The starting design is a 118-residue nanobody modelled against an endonuclease from Bacteroidota; the target sequence may be just one domain of that protein. Every structure and outcome here is computed, and no binding has been measured.

Target: MDIFVYILFSIKDDDRFEFGFASDLETRIKAHNQGLSPLTKNFRPWKLFATKKVETRSQAAIMVKDLRRMKSKDGMVIYMLQNDFVVSKE

Starting design: EVQLVESGGGLVQPGGSLRLSCTASGMIFSIYFKGWYRQAPGNQRELAATISSRGETYYADSVKGRFTISRDKNTVYLQMNSLKPEDTAVYYCHLFEIGRNMVYDEYWGQGTQVTVSS

Here is the predicted structure of the unmutated complex.
Amino acid sequence: MDIFVYILFSIKDDDRFEFGFASDLETRIKAHNQGLSPLTKNFRPWKLFATKKVETRSQAAIMVKDLRRMKSKDGMVIYMLQNDFVVSKE
Amino acid sequence: EVQLVESGGGLVQPGGSLRLSCTASGMIFSIYFKGWYRQAPGNQRELAATISSRGETYYADSVKGRFTISRDKNTVYLQMNSLKPEDTAVYYCHLFEIGRNMVYDEYWGQGTQVTVSS
């Protein structure tokens, strides 16, 4: 089963990021953009910035915690470069 | 036209030092993350060091205390001290920038060989 850690950014405010994981990225992103999450609905629309495929939910949870601890956009970018995230083309 | 010119690789004995340089033109160098990846034969490419546009640095655990990343107006440097055989790799200059709406730019150097061998 493929599990993806994802980084979304708000088009409304491109200094706002959402981190999570899912096996179905497209459905998860649609859910955020349909306003189904109270934490993300006010900064819609959200766009995929980067993903990392991982093998287990435990790995995914650790990476999401690490991303959420970052205090800056620079820290987030360093983390994704260190961990070989794939940056979205579109 | 964007150009990256890498230099400073070569053959050194264990414990030696090398200084890699990557000089960039054709872009606004100051806004990029500037870094060095390395790839040993049979391994995946790994980030060795990077420095953000604001000066925040990262070092892989395997090089901490031995490597120092720095930059000036159009050049990023990697000072590599106390070199070990396991540092043998092709080192790639990497520039990465995120603009408005998270549109990104990325450039890679051609690579320079570093060989640490007696």
């Amino acid at each position: 089963m493929d599990i993806f850690v994802y980084i979304l950014f708000s088009i409304k405010d491109d200094d706002r990021f959402e981190f999570g994981f899912a096996s179905d990225l497209e459905t998860r992103i649609k859910a955020h953009n349909q306003g189904l999450s109270p934490l993300t609905k006010n900064f819609r629309p959200w766009k995929l910035f980067a993903t990392k495929k991982v093998e287990t939910r435990s790995q995914a949870a650790i990476m999401v915690k690490d991303l959420r601890r970052m205090k800056s956009k620079d820290g987030m970018v360093i983390y994704m470069l260190q961990n070989d995230f794939v940056v979205s083309k579109e | 036209e964007v150009q990256l010119v890498e230099s400073g690789g070569g053959l050194v004995q264990p414990g030696g030092s090398l200084r890699l340089s990557c000089t960039a033109s054709g872009m606004i160098f100051s806004i990029y993350f500037k870094g060095w990846y390395r790839q040993a034969p049979g391994n995946q490419r790994e980030l060795a060091a990077t420095i953000s546009s604001r000066g925040e640095t990262y070092y892989a655990d395997s090089v901490k205390g031995r490597f120092t990343i720095s930059r000036d107006k159009n050049t990023v440097y990697l000072q590599m001290n106390s070199l070990k055989p396991e540092d043998t790799a092709v080192y790639y200059c990497h520039l990465f920038e995120i603009g408005r709406n998270m549109v990104y730019d990325e450039y890679w150097g051609q690579g320079t060989q570093v060989t640490v061998s007696s």

Residues are numbered sequentially along each chain, without an antibody numbering scheme.

The binder lies along a helical stretch of the target. F33 in CDR1 rests on target D74, V77 and I78, while framework L47 meets target L81 and Q82. In CDR2, S52 hydrogen-bonds to target D74 and R54 forms a salt bridge with it. The binder's E56 sits near that same negative charge and against target I78, and its Y58 covers target I78 and hydrogen-bonds to target Q82.

CDR3 reaches from the helical surface to the target's strands and loops. Its F96 contacts target V77, M80, L81 and V87, I98 meets target F49, and M102 lies against target F9, F17 and F49. Binder N101 makes a backbone hydrogen bond to target D14, and Y104 leans on target V87.

## Variant 1: Y58G/N101L/V103R

Grafting Y58G/N101L/V103R onto the starting design improves its predicted grip on the target. In CDR3, L101 keeps the backbone bond to target D14 and adds nonpolar contact with target F9 and I11, which suits a leucine. R103, like the valine before it, has no lasting contact.

G58 gives up the tyrosine's hydrogen bond and most of its contact with target I78 and Q82, but its neighbours step in. Binder T50 meets target I78, E56 hydrogen-bonds to target S72, and Y59 makes a backbone bond to target Q82. Removing the ring may let CDR2 settle differently, though no single swap can be credited. This becomes the running best.

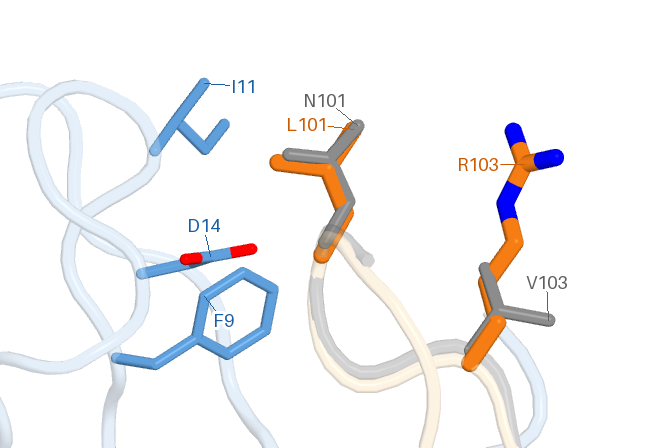
N101L and V103R are shown with target F9, I11 and D14, with old side chains in gray, new ones in orange and target residues in blue. Dashes in these pictures mark polar contacts in a single prediction; some don't hold up in repeat predictions, and the text doesn't count them.

## Variant 2: S52T/R54I/F96W

S52T/R54I/F96W within the binding region is predicted to strongly disfavor binding. The variant cannot be placed reliably, so only the old contacts offer clues. In the running best, S52 hydrogen-bonds to target D74, R54 only grazes that residue, and F96 fits against target V77, M80 and L81. A branched threonine or a larger tryptophan might crowd these sites, and isoleucine removes a positive charge near an acid. The causes cannot be separated, and all three swaps are dropped.

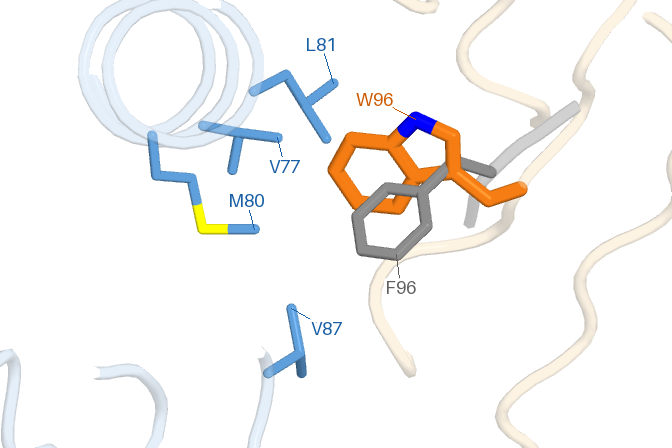
F96W is shown with target V77, M80, L81 and V87, with the variant laid onto the earlier design's pose.

## Variant 3: R100K

Against the target, the R100K form is expected to perform on a par with the running best. Arginine and lysine at this CDR3 position both just brush target D14. The positive charge is conserved, and with so little contact the shape of the charged group appears unimportant. R100 stays.

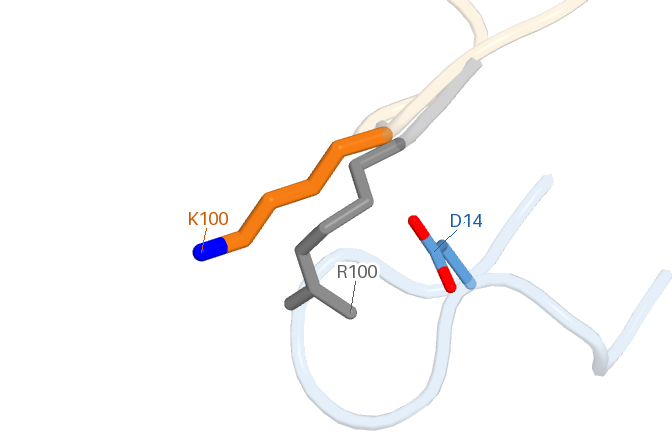
R100K is shown beside target D14.

## Variant 4: E56T

The binder bearing E56T is predicted to engage the target about as tightly as the running best does. The CDR2 glutamate hydrogen-bonds to target S72 and touches target D74 and I78, while threonine keeps only the I78 contact. The swap also removes a negative charge from beside target D74, so relief of repulsion may offset the lost bond. E56 is retained.

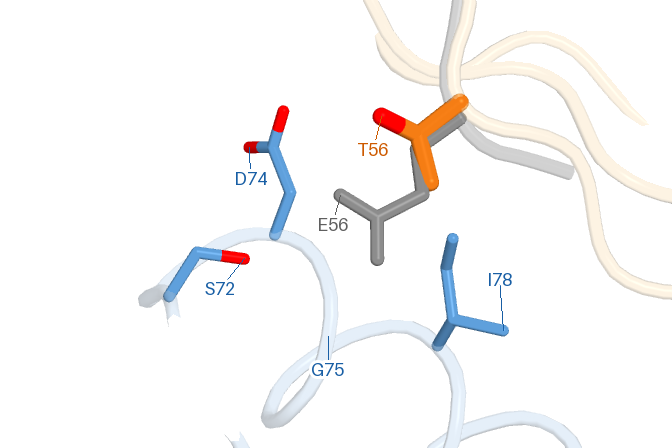
E56T is shown with target S72, D74, G75 and I78.

## Variant 5: T57V

Grafting T57V onto the running best leaves its modelled grip essentially unchanged. Valine replaces threonine's hydroxyl with a methyl, and either side chain only skims target I78. Next door in CDR2, E56 gains a hydrogen bond to the backbone of target G75 and loses contact with target I78, apparently an even trade. The swap is not kept.

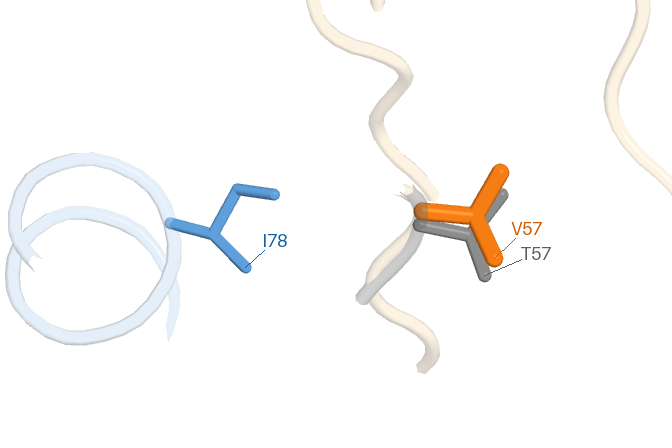
T57V is shown beside target I78.

## Variant 6: T57S

T57S has a neutral influence on predicted binding. Serine keeps the hydroxyl and sheds the methyl, and contact with target I78 remains marginal. Taken with the valine result, this suggests that neither group on the binder's threonine contributes much by itself. The running best is unchanged.

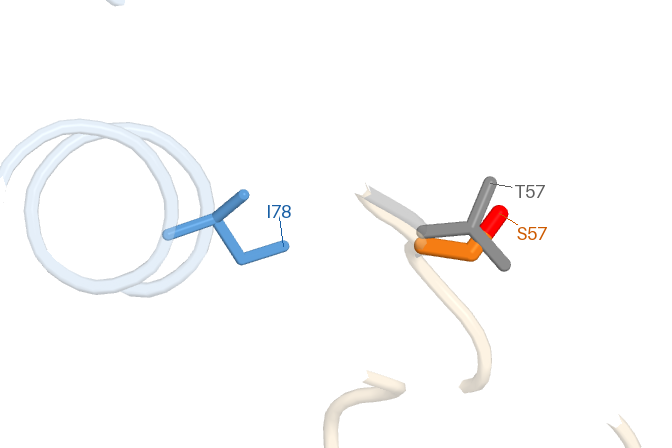
T57S is shown next to target I78.

## Variant 7: F33M/T57K/L101S

Against the target, the F33M/T57K/L101S form is predicted to perform far worse than the running best. In CDR1, M33 still reaches target V77 and I78 but loses the ring's contact with target D74. K57 is as peripheral as the threonine was. In CDR3, S101 loses the leucine's hold on target F9 and I11 and the backbone bond to target D14, and F96 separates from target M80.

Thinner contact in both CDR1 and CDR3 is a plausible cause, although the share of each swap is unknown. None is carried forward.

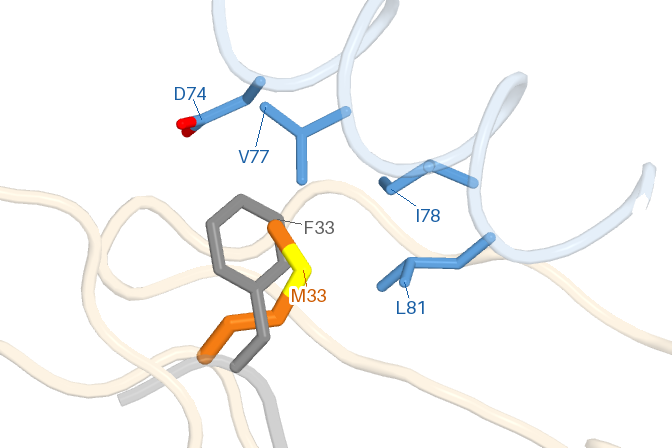
F33M is shown with target D74, V77, I78 and L81.

## Variant 8: F33V

The binder bearing F33V is expected to engage the target far less tightly than the running best does. No dependable binding arrangement emerges. Phenylalanine spreads across target D74, V77 and I78, and a short, branched valine probably cannot span that surface. Because this swap comes alone, it shows that hydrophobicity is not enough at binder position 33. F33 stays.

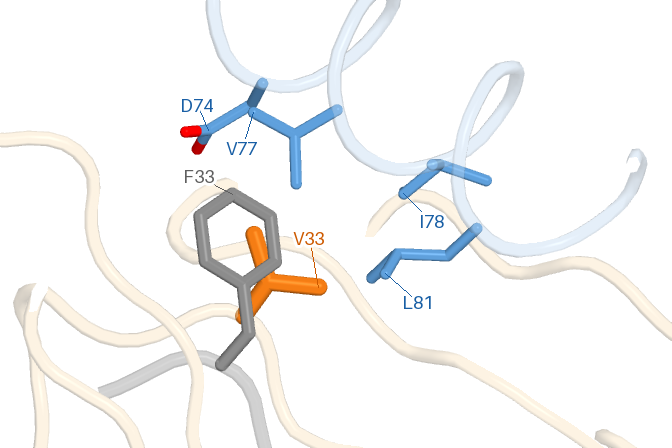
F33V is shown with target D74, V77, I78 and L81.

## Variant 9: M102V

Grafting M102V onto the running best loosens its predicted grip. Valine still meets the target's aromatic cluster of F9, F17 and F49, but no longer reaches target K73. Elsewhere, binder E56 loses target I78, F96 loses target M80, and L101 loses target F9. The shorter side chain seems to seat CDR3 less well, with effects beyond its own site. The swap is discarded.

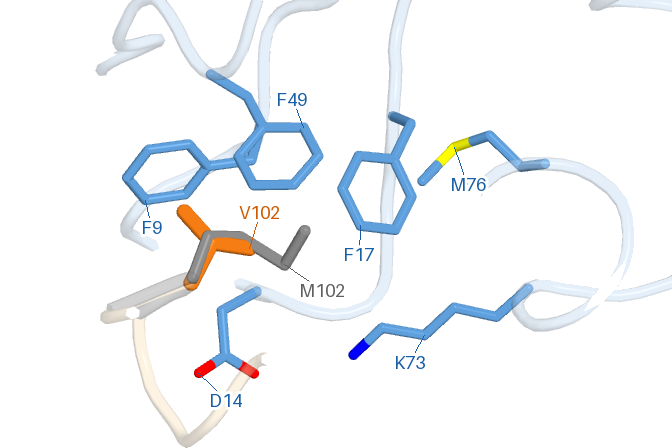
M102V is shown with target F9, D14, F17, F49, K73 and M76.

## Variant 10: M102F

M102F within CDR3 is computed to disfavor binding. The ring touches target F9 and D14 but gives up methionine's contacts with target F17, F49 and K73. With both a smaller and a bulkier hydrophobic residue faring worse, the likely requirement is a long, flexible chain that can bend among the target's rings. M102 remains.

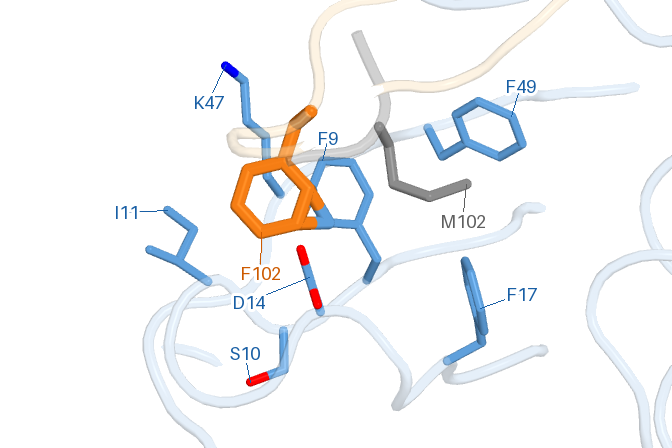
M102F is shown with target F9, I11, D14, F17 and F49 among the surrounding residues.

## Variant 11: S52L

Against the target, the S52L form is expected to perform far worse than the running best. Its position on the target is left uncertain. The CDR2 serine sits against target D74 and hydrogen-bonds to it, whereas leucine would bring nonpolar bulk to the carboxylate with no side-chain donor. Crowding, the lost bond or both could be responsible. S52 is kept.

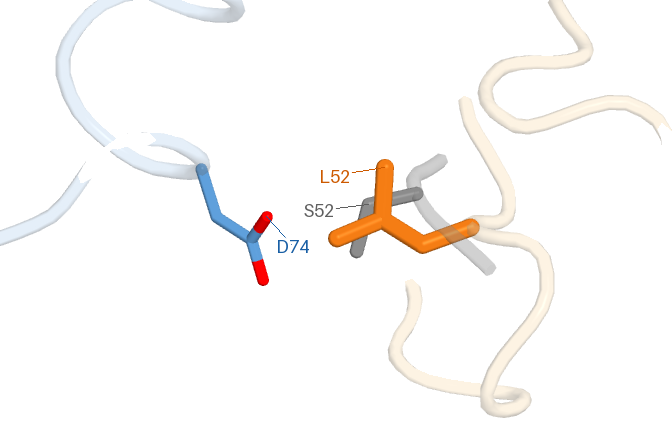
S52L is shown beside target D74.

## Variant 12: Y104T

The binder bearing Y104T is predicted to engage the target more tightly than the running best does. Tyrosine at this CDR3 position contacts only target V87, while threonine reaches both V87 and F49. A compact side chain may let the loop approach the target's strand more closely. Binder L101 loses contact with target F9, evidently an affordable cost, and Y104T joins the running best.

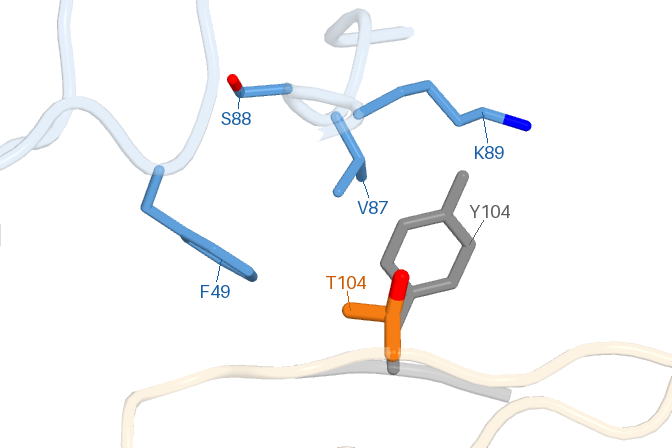
Y104T is shown with target F49, V87, S88 and K89.

## Variant 13: Y32N

Grafting Y32N onto the running best improves its modelled grip. Neither tyrosine nor asparagine at this CDR1 position makes persistent contact with the target, and the one change elsewhere is that binder I98 leaves target F49. The contacts do not explain the gain, though an effect on loop shape is possible. N32 is carried forward.

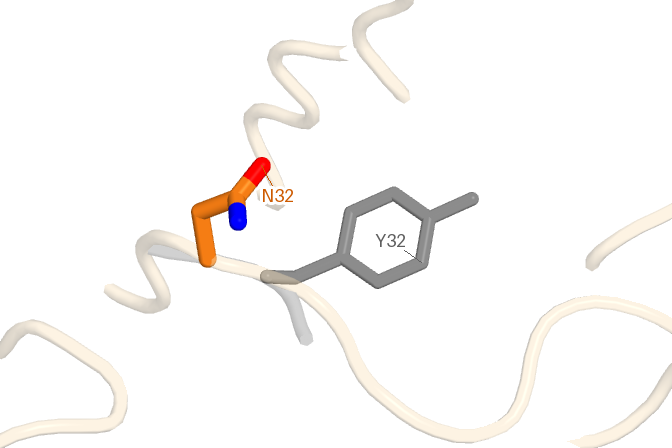
Y32N is shown with no target residue close enough to be drawn.

## Variant 14: T57S

T57S, now on a background that includes T104 and N32, has a neutral influence on predicted binding. Serine and threonine again make only glancing contact with target I78. The changes in the other loops have not made this CDR2 position any more sensitive to the swap, and T57 stays.

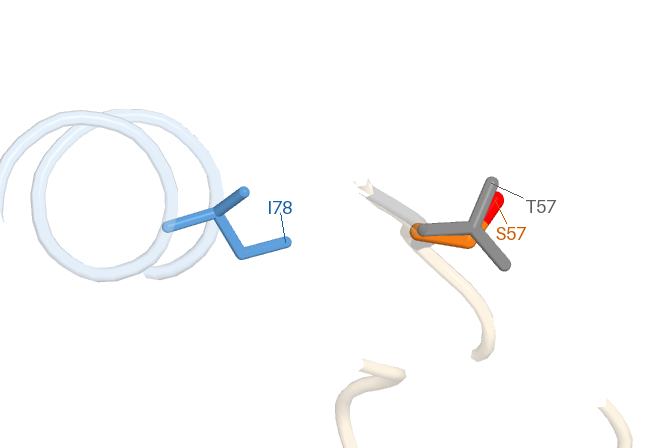
T57S is shown with target I78.

## Variant 15: F33Y

Against the target, the F33Y form is predicted to perform on a par with the running best. Tyrosine preserves the ring's contacts with target D74, V77 and I78 and adds a hydrogen bond to D74. Binder E56 also gains a bond to the backbone of target G75. These bonds bring no clear benefit, perhaps because they replace bonds to water. Set beside the valine result, this points to the aromatic ring as the useful feature. F33 is retained.

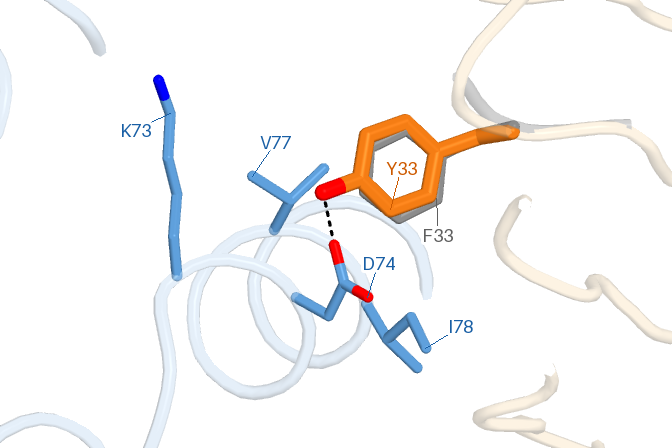
F33Y is shown with target K73, D74, V77 and I78.

## Variant 16: I31F

The binder bearing I31F is expected to engage the target more tightly than the running best does. Isoleucine at this CDR1 position has no regular contact, but phenylalanine lies against target K73 and D74. Binder R54 also closes against target D74. The longer reach of the ring probably lets it cover the carbon portions of these charged residues, extending the interface. I31F enters the running best.

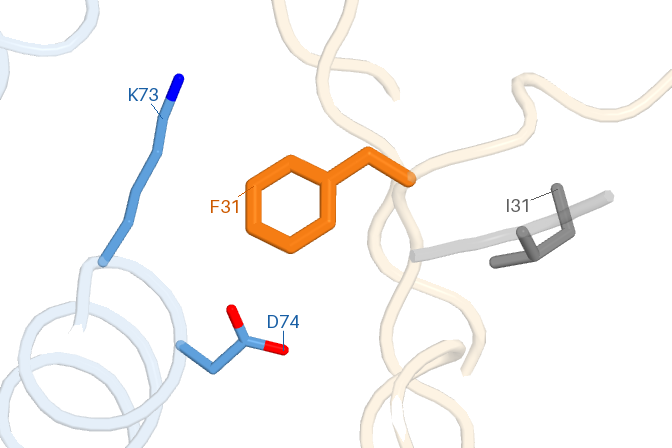
I31F is shown with target K73 and D74, with the old binder laid onto the new pose.

## Variant 17: R54Y/F96L/L101I

Grafting R54Y/F96L/L101I onto the running best loosens its predicted grip. Y54 still touches target D74 but cannot form arginine's salt bridge. L96 keeps target L81 while losing V77, M80 and V87. I101 preserves the backbone bond to target D14 but no longer meets target I11. Each swap gives something up, so the decline cannot be assigned to one of them, and none is kept.

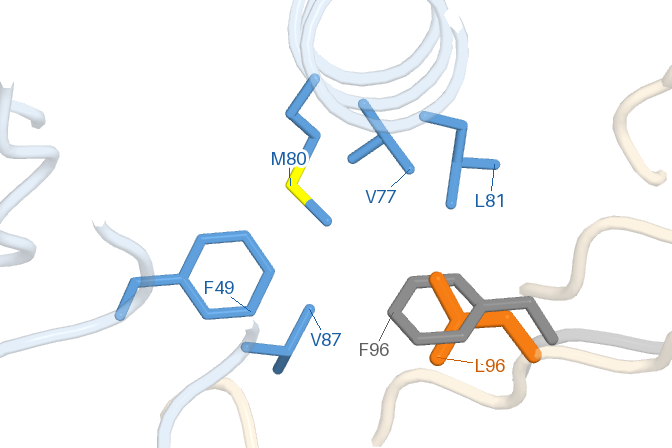
F96L is shown with target F49, V77, M80, L81 and V87.

## The final design and the target's preferences

The best design overall carries I31F/Y32N/Y58G/N101L/V103R/Y104T. It is predicted to bind far better than the starting design, with a confidently modelled interface.

Final design: EVQLVESGGGLVQPGGSLRLSCTASGMIFSFNFKGWYRQAPGNQRELAATISSRGETGYADSVKGRFTISRDKNTVYLQMNSLKPEDTAVYYCHLFEIGRLMRTDEYWGQGTQVTVSS

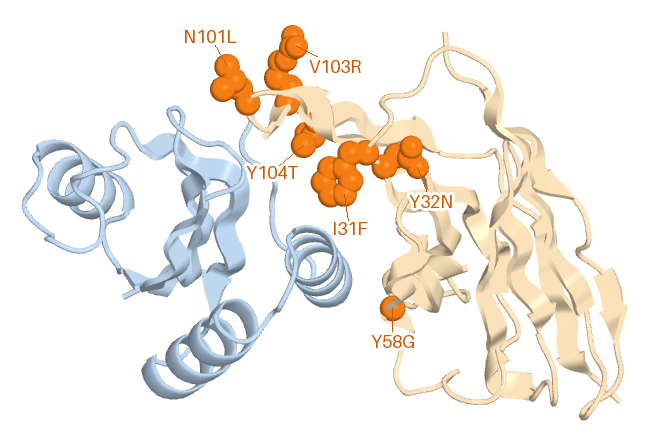
The whole final complex is shown with the target in pale blue, the binder in pale orange and the side chains that differ from the start as orange spheres.

On the target's helical surface, the predictions favor broad rings. Binder position 33 takes phenylalanine or tyrosine over target D74, V77 and I78, and F31 extends the cover to target K73. Binder F96 spans target V77, M80, L81 and V87, though its replacements were only tried in combination. Target D74 is the polar centre, met by a small hydrogen-bonding serine at binder position 52 and a salt bridge from R54, whose separate value is untested.

At the target's strands and loops, the predictions favor fit over bulk: flexible methionine at binder position 102 among target F9, F17 and F49, and compact threonine at 104 against target F49 and V87. Binder L101 beside target I11 and D14 belongs to a favorable group of swaps, along with G58 and R103. N32 helps for reasons that remain unclear, while binder positions 56, 57 and 100 tolerate the single swaps tried.

The changes to avoid, by these predictions, are shrinking the binder's ring at 33 to valine, putting a bulky nonpolar residue such as leucine at 52, and replacing methionine 102 with a short branched chain or a rigid ring.